Researcher: The target is an archaeal HNH domain-containing protein.

Target sequence: MTLKQSTTQIVNSMIDEYGFLFCQYCNRSDGPLSPPHHIIFKSERPGHPELHNVRNLILLCFECHDKFHGKIKGFTKHGMRKELIVERNLNKLFGD

Starting minibinder: RRFRLKDVKYKRYRRLIRLLEKYELKLDDIEVIPIEENGEIIGFLVFINDEVHVVFADKDGNFYFASEDSPAVEVSEEELEELLNV

This is the structural model for those sequences.
Amino acid sequence: MTLKQSTTQIVNSMIDEYGFLFCQYCNRSDGPLSPPHHIIFKSERPGHPELHNVRNLILLCFECHDKFHGKIKGFTKHGMRKELIVERNLNKLFGD
Amino acid sequence: RRFRLKDVKYKRYRRLIRLLEKYELKLDDIEVIPIEENGEIIGFLVFINDEVHVVFADKDGNFYFASEDSPAVEVSEEELEELLNV
């Protein structure tokens, strides 16, 4: 599945099911969202067939995007990502 | 399907639509998909060389460009063209 197909699927399915877009981490819906972010990075699994799987992509508001990159005091840059990897069972998806 | 200026409900998106259509037509590696919510365009997904971006305008007509690796930044029309044109 291409990045375009996966991103479009995330956006369209969220609008179809809920009527609006929201942050998939904090559930806020009152502002714009960053483009989908890879949870397991492109550099960690270059060319992997599951790299663009919708399970490895997350829509984040700007605040959660900053948390994901470790720019918010009180949040570790590795904790949010590790949480998502476990919650979404991404190690199994990637055959790890 | 192509965007037409008459299909855009907000004046602030008219300049953005014309700019995005110009570069989508000129460059094979750029694709633009509107984000629609309740029949209203709230922004655009812009795909450049296997990267996804979001482009939107605020109520005052200022453009914002967001990428996976960076926070959203306000951009002038000229700066947006540089980002799109490569």

Modeller: All structures and binding outcomes here are computed predictions, with no measurements behind them.

Researcher: What happens when the binder takes Ile35 to Leu and Ser67 to Phe?

Modeller: The pair is predicted to destabilize the complex greatly. Ile35, on the first strand, only grazes target Val11 and Leu21, as loop residue Ser67 does target Pro35 and His65. A phenyl ring may be too bulky there, but the variant has no reliable binding pose, and neither change can be singled out.

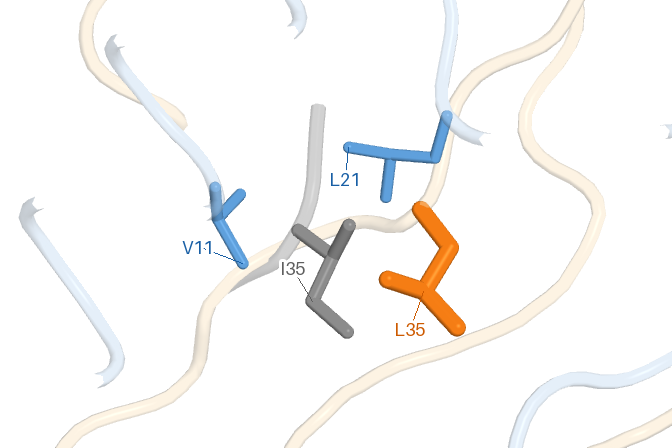
Binder Ile35 to Leu, with the old side chain gray, the new one orange, and target Val11 and Leu21 blue. The close-ups each come from a single predicted structure, whose polar contacts are dashed; the discussion ignores those that don't recur across predictions.

Researcher: What about Glu37 to Trp, Asn38 to Tyr and Val52 to Leu?

Modeller: These are predicted to destabilize the complex, so the starting design remains the baseline. There, Glu37 rests on target Phe20, Asn38 brushes target Gly19, and Val52, on the third strand, fits against target Leu3 and Pro35. All three replacements are larger, which suggests crowding, though the variant's placement is too uncertain to show it.

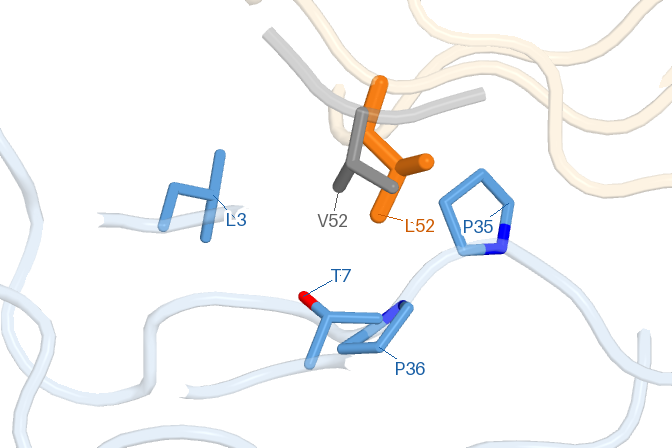
Binder Val52 to Leu, with target Leu3, Thr7, Pro35 and Pro36.

Researcher: And Glu37 to Lys, Leu45 to Phe and Phe47 to Leu?

Modeller: This variant is predicted to stabilize the complex and becomes the baseline. On the second strand, Leu45 meets only target Thr7, whereas Phe45, in a shifted pose, reaches a hydrophobic patch of target Val11, Pro35, Pro36 and Leu59. The smaller Leu47 keeps target Lys4 but gives up Thr7. Lys37 leaves target Phe20 and hydrogen bonds to the backbone of target Ser29. Binder Ile33 also moves from target Lys4 to Val11. Better burial of nonpolar surface is a plausible reason, with the credit shared.

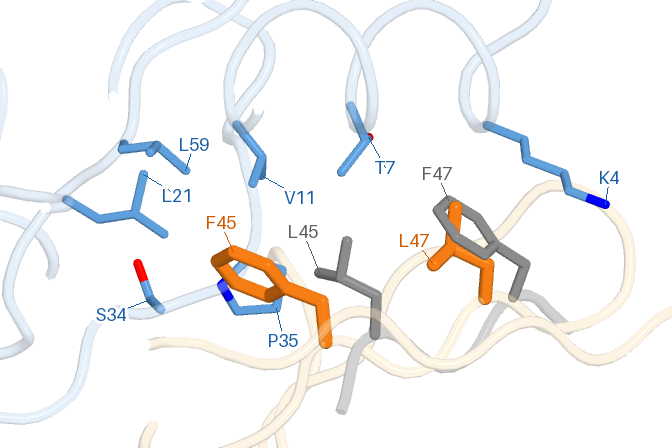
Binder Leu45 to Phe and Phe47 to Leu, with target Lys4, Thr7, Val11, Pro35 and Leu59.

Researcher: From that baseline, how do Leu47 to Tyr and Glu68 to Val fare?

Modeller: They are predicted to destabilize the complex severely. In the baseline, Leu47 lies against target Lys4, while loop residue Glu68 hydrogen bonds to target His37 and His38 and, through its backbone, to His65. Valine cannot make side-chain hydrogen bonds, which may explain why no dependable pose emerges, although the tyrosine could contribute.

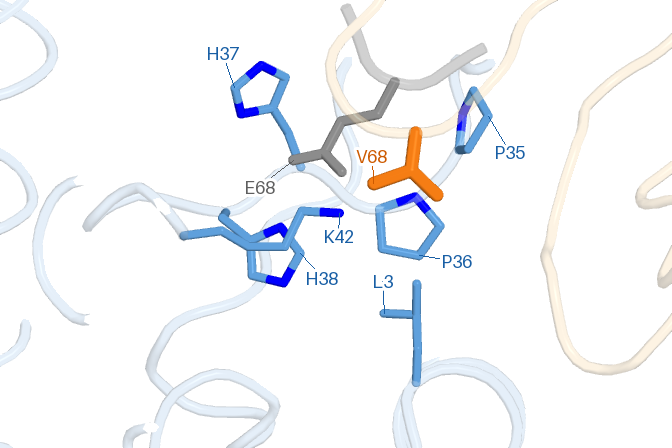
Binder Glu68 to Val, with target His37, His38 and Lys42.

Researcher: What of Arg2 to Leu, Val54 to Ile and Ala72 to Ile?

Modeller: A large destabilization is predicted, with the binder's position left uncertain. Arg2 has no lasting target contact, but Val54 sits on target Pro35 and loop residue Ala72 on target Phe62. Those two sites may lack room for isoleucine.

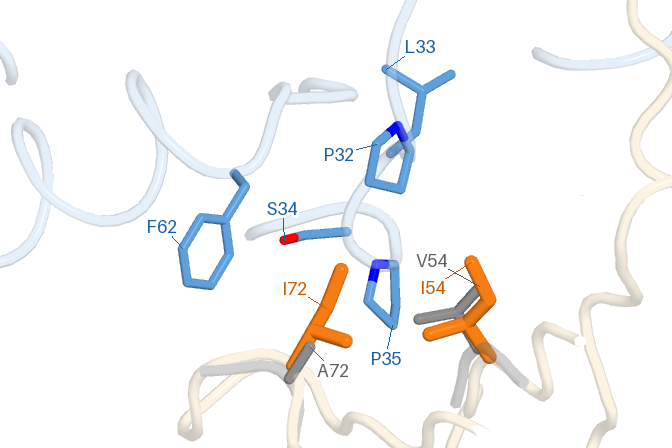
Binder Val54 to Ile and Ala72 to Ile, with target Pro35 and Phe62.

Researcher: Suppose the changes are Lys37 to Asn, Leu47 to Lys and Glu68 to Met.

Modeller: Together they are predicted to destabilize the complex greatly. Without a trustworthy pose, the reasons are inferred from the baseline. Asparagine may fall short of target Ser29, Lys47 would put a positive charge beside target Lys4, and methionine lacks the carboxylate that suits target His37 and His38.

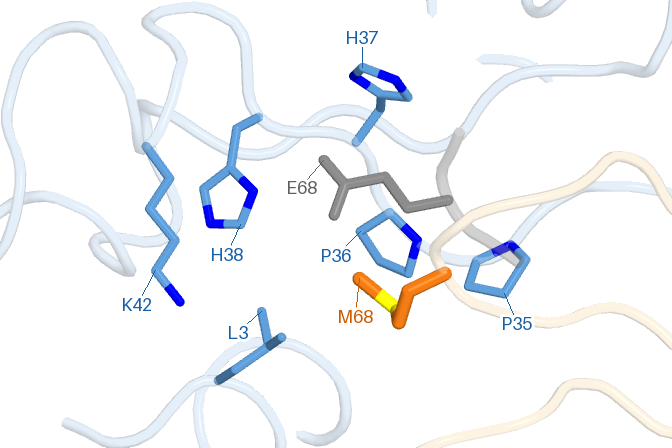
Binder Glu68 to Met, with target His37, His38 and Lys42.

Researcher: What does Val54 to Ile do alone?

Modeller: It is predicted to destabilize the complex, so valine stays. Both side chains reach from the third strand to target Pro35, and the contacts don't explain the difference. The extra carbon may simply fit less well.

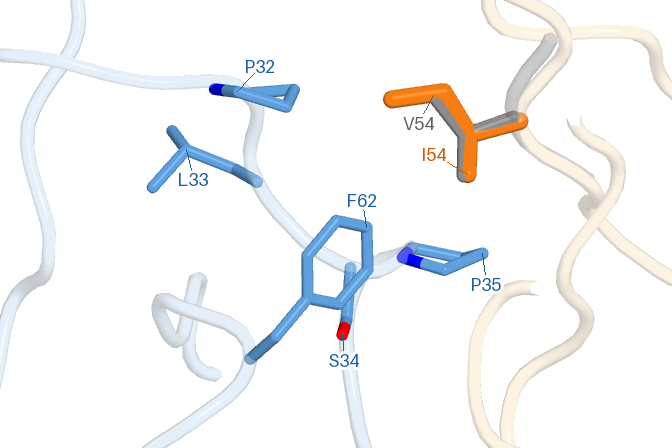
Binder Val54 to Ile, with target Leu33, Ser34, Pro35 and Phe62.

Researcher: And Glu31 to Ser?

Modeller: Predicted stability is about the same, and the baseline keeps Glu31. On the first strand, the glutamate forms a salt bridge with target Lys4, while serine hydrogen bonds to that same lysine. A neutral polar partner seems to be enough here.

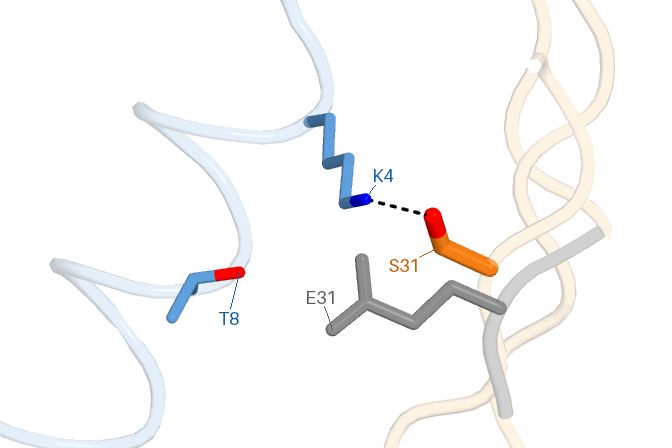
Binder Glu31 to Ser, with target Lys4 and Thr8.

Researcher: How about Glu51 to Leu with Ala66 to Tyr?

Modeller: That combination is predicted to destabilize the complex sharply. Glu51 hardly reaches target Leu3, but Ala66, on the fourth strand, lies against target Phe62. A large ring in place of that methyl group could hold the surfaces apart, though there is no reliable pose to confirm it.

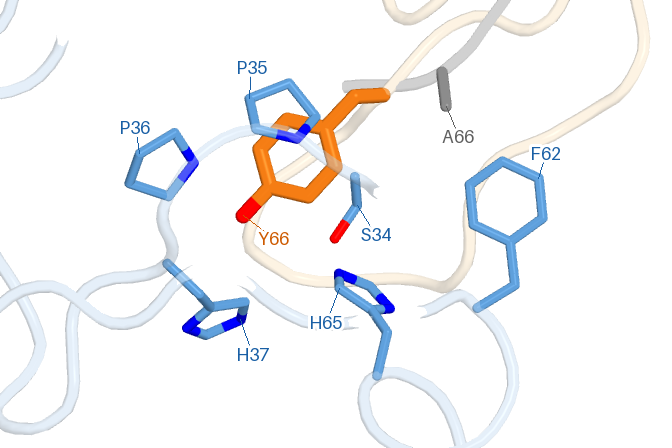
Binder Ala66 to Tyr, with target Pro35, Phe62 and His65.

Researcher: What follows from Phe45 to Gln?

Modeller: This single change is predicted to destabilize the complex greatly, and the binder can no longer be placed with confidence. Phe45 covers target Val11, Pro35, Pro36 and Leu59. A flexible polar amide is probably a poor substitute for a broad ring on that greasy patch.

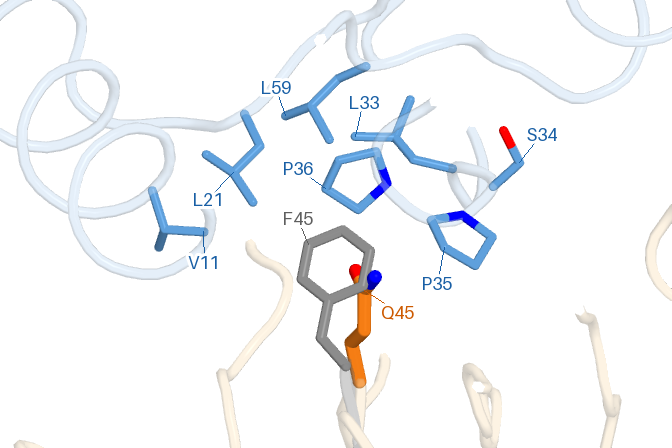
Binder Phe45 to Gln, overlaid on the baseline pose, with target Val11, Pro35, Pro36 and Leu59.

Researcher: And Lys37 to Glu, Phe45 to Met and His53 to Tyr?

Modeller: The three are predicted to destabilize the complex. Of the ring's four target partners, Met45 retains only Leu59. Glu37 touches target Asp30 in place of the hydrogen bond to Ser29, bringing like charges together, and position 53 skims target Pro35 either way. A new salt bridge from binder Glu51 to target Lys42 apparently does not compensate.

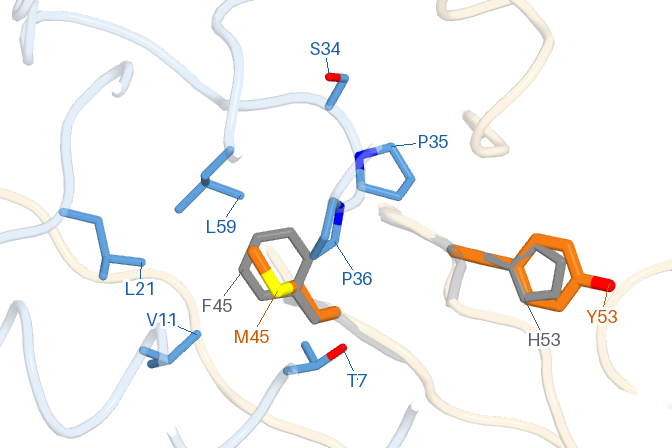
Binder Phe45 to Met and His53 to Tyr, with target Val11, Pro35, Pro36 and Leu59.

Researcher: What about Ile42 to Phe?

Modeller: It is predicted to stabilize the complex greatly, and this variant becomes the baseline. Ile42, on the second strand, scarcely reaches target Gly31, whereas the ring lies against both Asp30 and Gly31. Glycine leaves the backbone exposed, which probably suits a flat aromatic face. Nearby, binder Ile35 gains target Leu33, Phe45 gains target Leu21, and Lys37 shifts its packing from target Ser29 to Phe20.

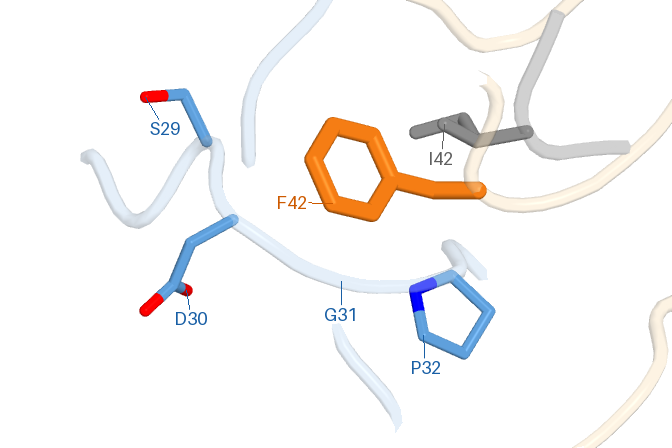
Binder Ile42 to Phe, with target Ser29, Asp30, Gly31 and Pro32.

Researcher: How do Phe42 to Gln and Glu68 to Lys compare with that?

Modeller: They are predicted to destabilize the complex severely, leaving no credible pose. The first removes the ring from target Asp30 and Gly31. The second reverses a charge that, in this baseline, pairs with target Lys42, alongside hydrogen bonds to target His38. Lost packing and repulsion could both contribute.

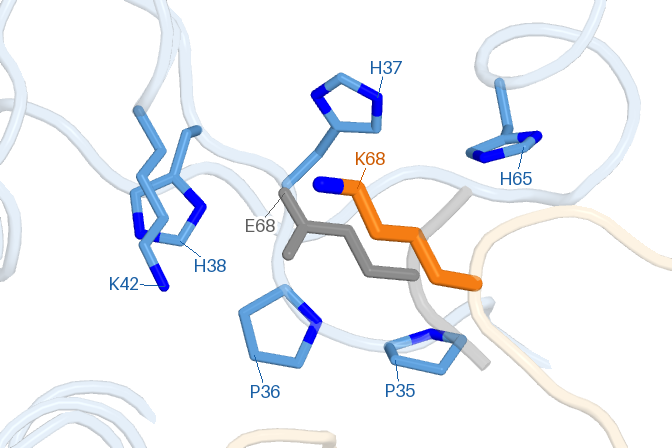
Binder Glu68 to Lys, with target His37, His38, Lys42 and His65.

Researcher: What happens with Phe45 to Tyr and Val54 to Thr?

Modeller: The pair is predicted to stabilize the complex, and both enter the baseline. Tyr45 keeps target Leu33 and Pro35, trades Val11, Leu21 and Leu59 for Ser34 and Pro36, and hydrogen bonds to the Ser34 backbone. Thr54 retains target Pro35, adds Leu33 and Phe62, and hydrogen bonds to the Leu33 backbone. Each roughly preserves the old shape while offering a hydroxyl to the target loop, which may be why they fare differently from Gln45 and Ile54. Their separate contributions are unknown.

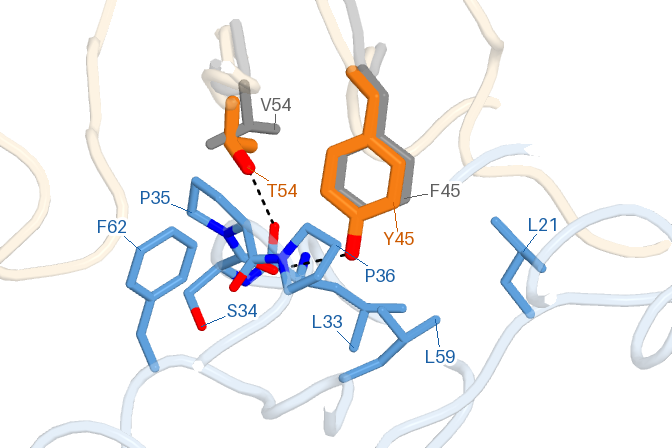
Binder Phe45 to Tyr and Val54 to Thr, with target Leu33, Ser34, Pro35, Pro36 and Phe62.

Researcher: And Glu51 to Gln with Glu68 to Lys?

Modeller: A large destabilization is predicted, with no dependable placement. Glu51 only brushes target Leu3, so suspicion falls on position 68, where lysine would turn the salt bridge with target Lys42 into repulsion and disturb the bonds to target His38. That remains an inference, since Glu68 is not changed alone.

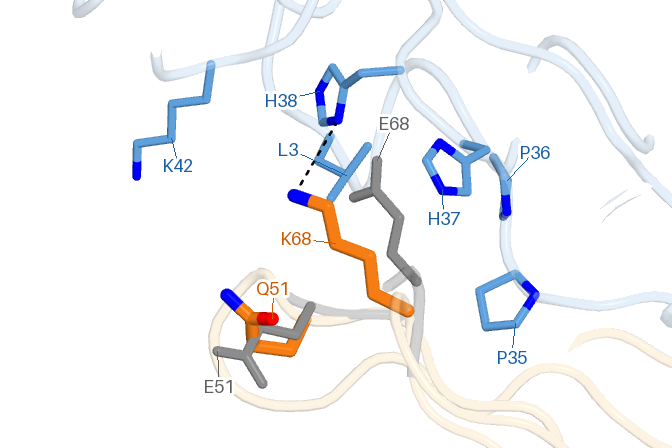
Binder Glu68 to Lys and Glu51 to Gln, with target Leu3, His37, His38 and Lys42.

Researcher: What do His53 to Tyr and Ser70 to Thr do?

Modeller: They are predicted to leave stability essentially unchanged and are not carried forward. Before and after, position 53 makes only glancing contact with target Pro35, as loop position 70 does with target His65. Binder Thr54 loses its packing against target Leu33, at no evident cost.

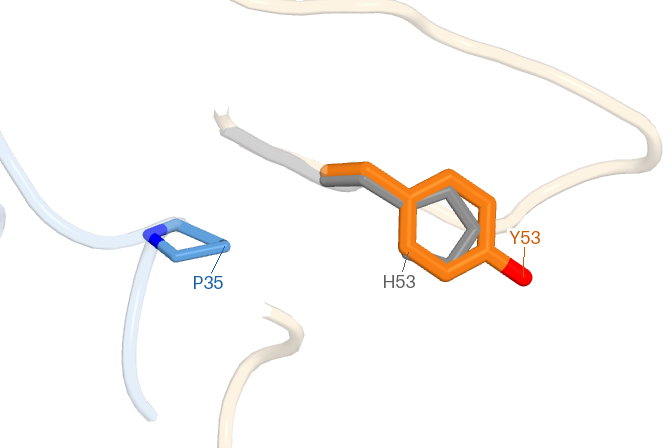
Binder His53 to Tyr, with target Pro35.

Researcher: Which design comes out best overall?

Modeller: The one carrying Glu37 to Lys, Ile42 to Phe, Leu45 to Tyr, Phe47 to Leu and Val54 to Thr. Its interface is modelled with confidence, and its complex is predicted to be far more stable than the starting one.

Final sequence: RRFRLKDVKYKRYRRLIRLLEKYELKLDDIEVIPIEKNGEIFGFYVLINDEVHTVFADKDGNFYFASEDSPAVEVSEEELEELLNV

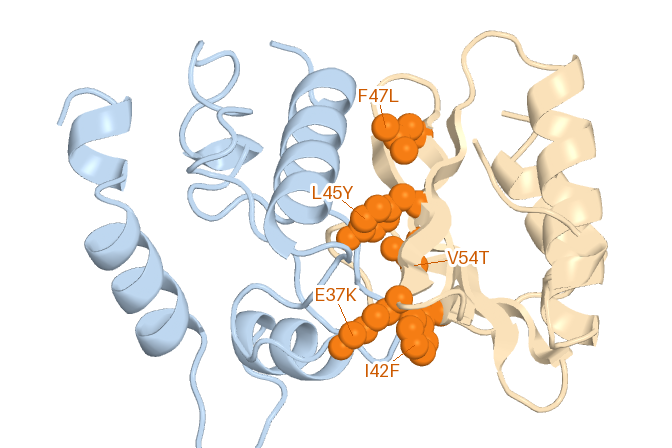
The whole final complex, with the target pale blue, the binder pale orange, and side chains that differ from the start as orange spheres.

Researcher: So what does this target want from a binder?

Modeller: The predictions favor strands that cover the target loop from Asp30 to Pro36. The clearest preferences are aromatic rings at binder position 42, over target Asp30 and Gly31, and at position 45, against target Pro35. Tyr45 and Thr54 together add hydrogen bonds to that loop's backbone. Around them, binder Ile33, Ile35, Leu47, Val52 and Phe56 supply nonpolar packing, and Lys37 reaches target Phe20 and Ser29.

They also favor keeping binder Glu68 facing target His37, His38 and Lys42, since every variant that replaces it fares far worse, though always with other changes present. Binder position 31 accepts glutamate or serine beside target Lys4, and positions 53 and 70 appear tolerant.

The predictions argue against glutamine at binder position 45 and isoleucine at 54. Less certainly, they also discourage a nonpolar or positive residue at 68, and bulky replacements for Ala66 and Ala72, where the binder lies close against target Phe62.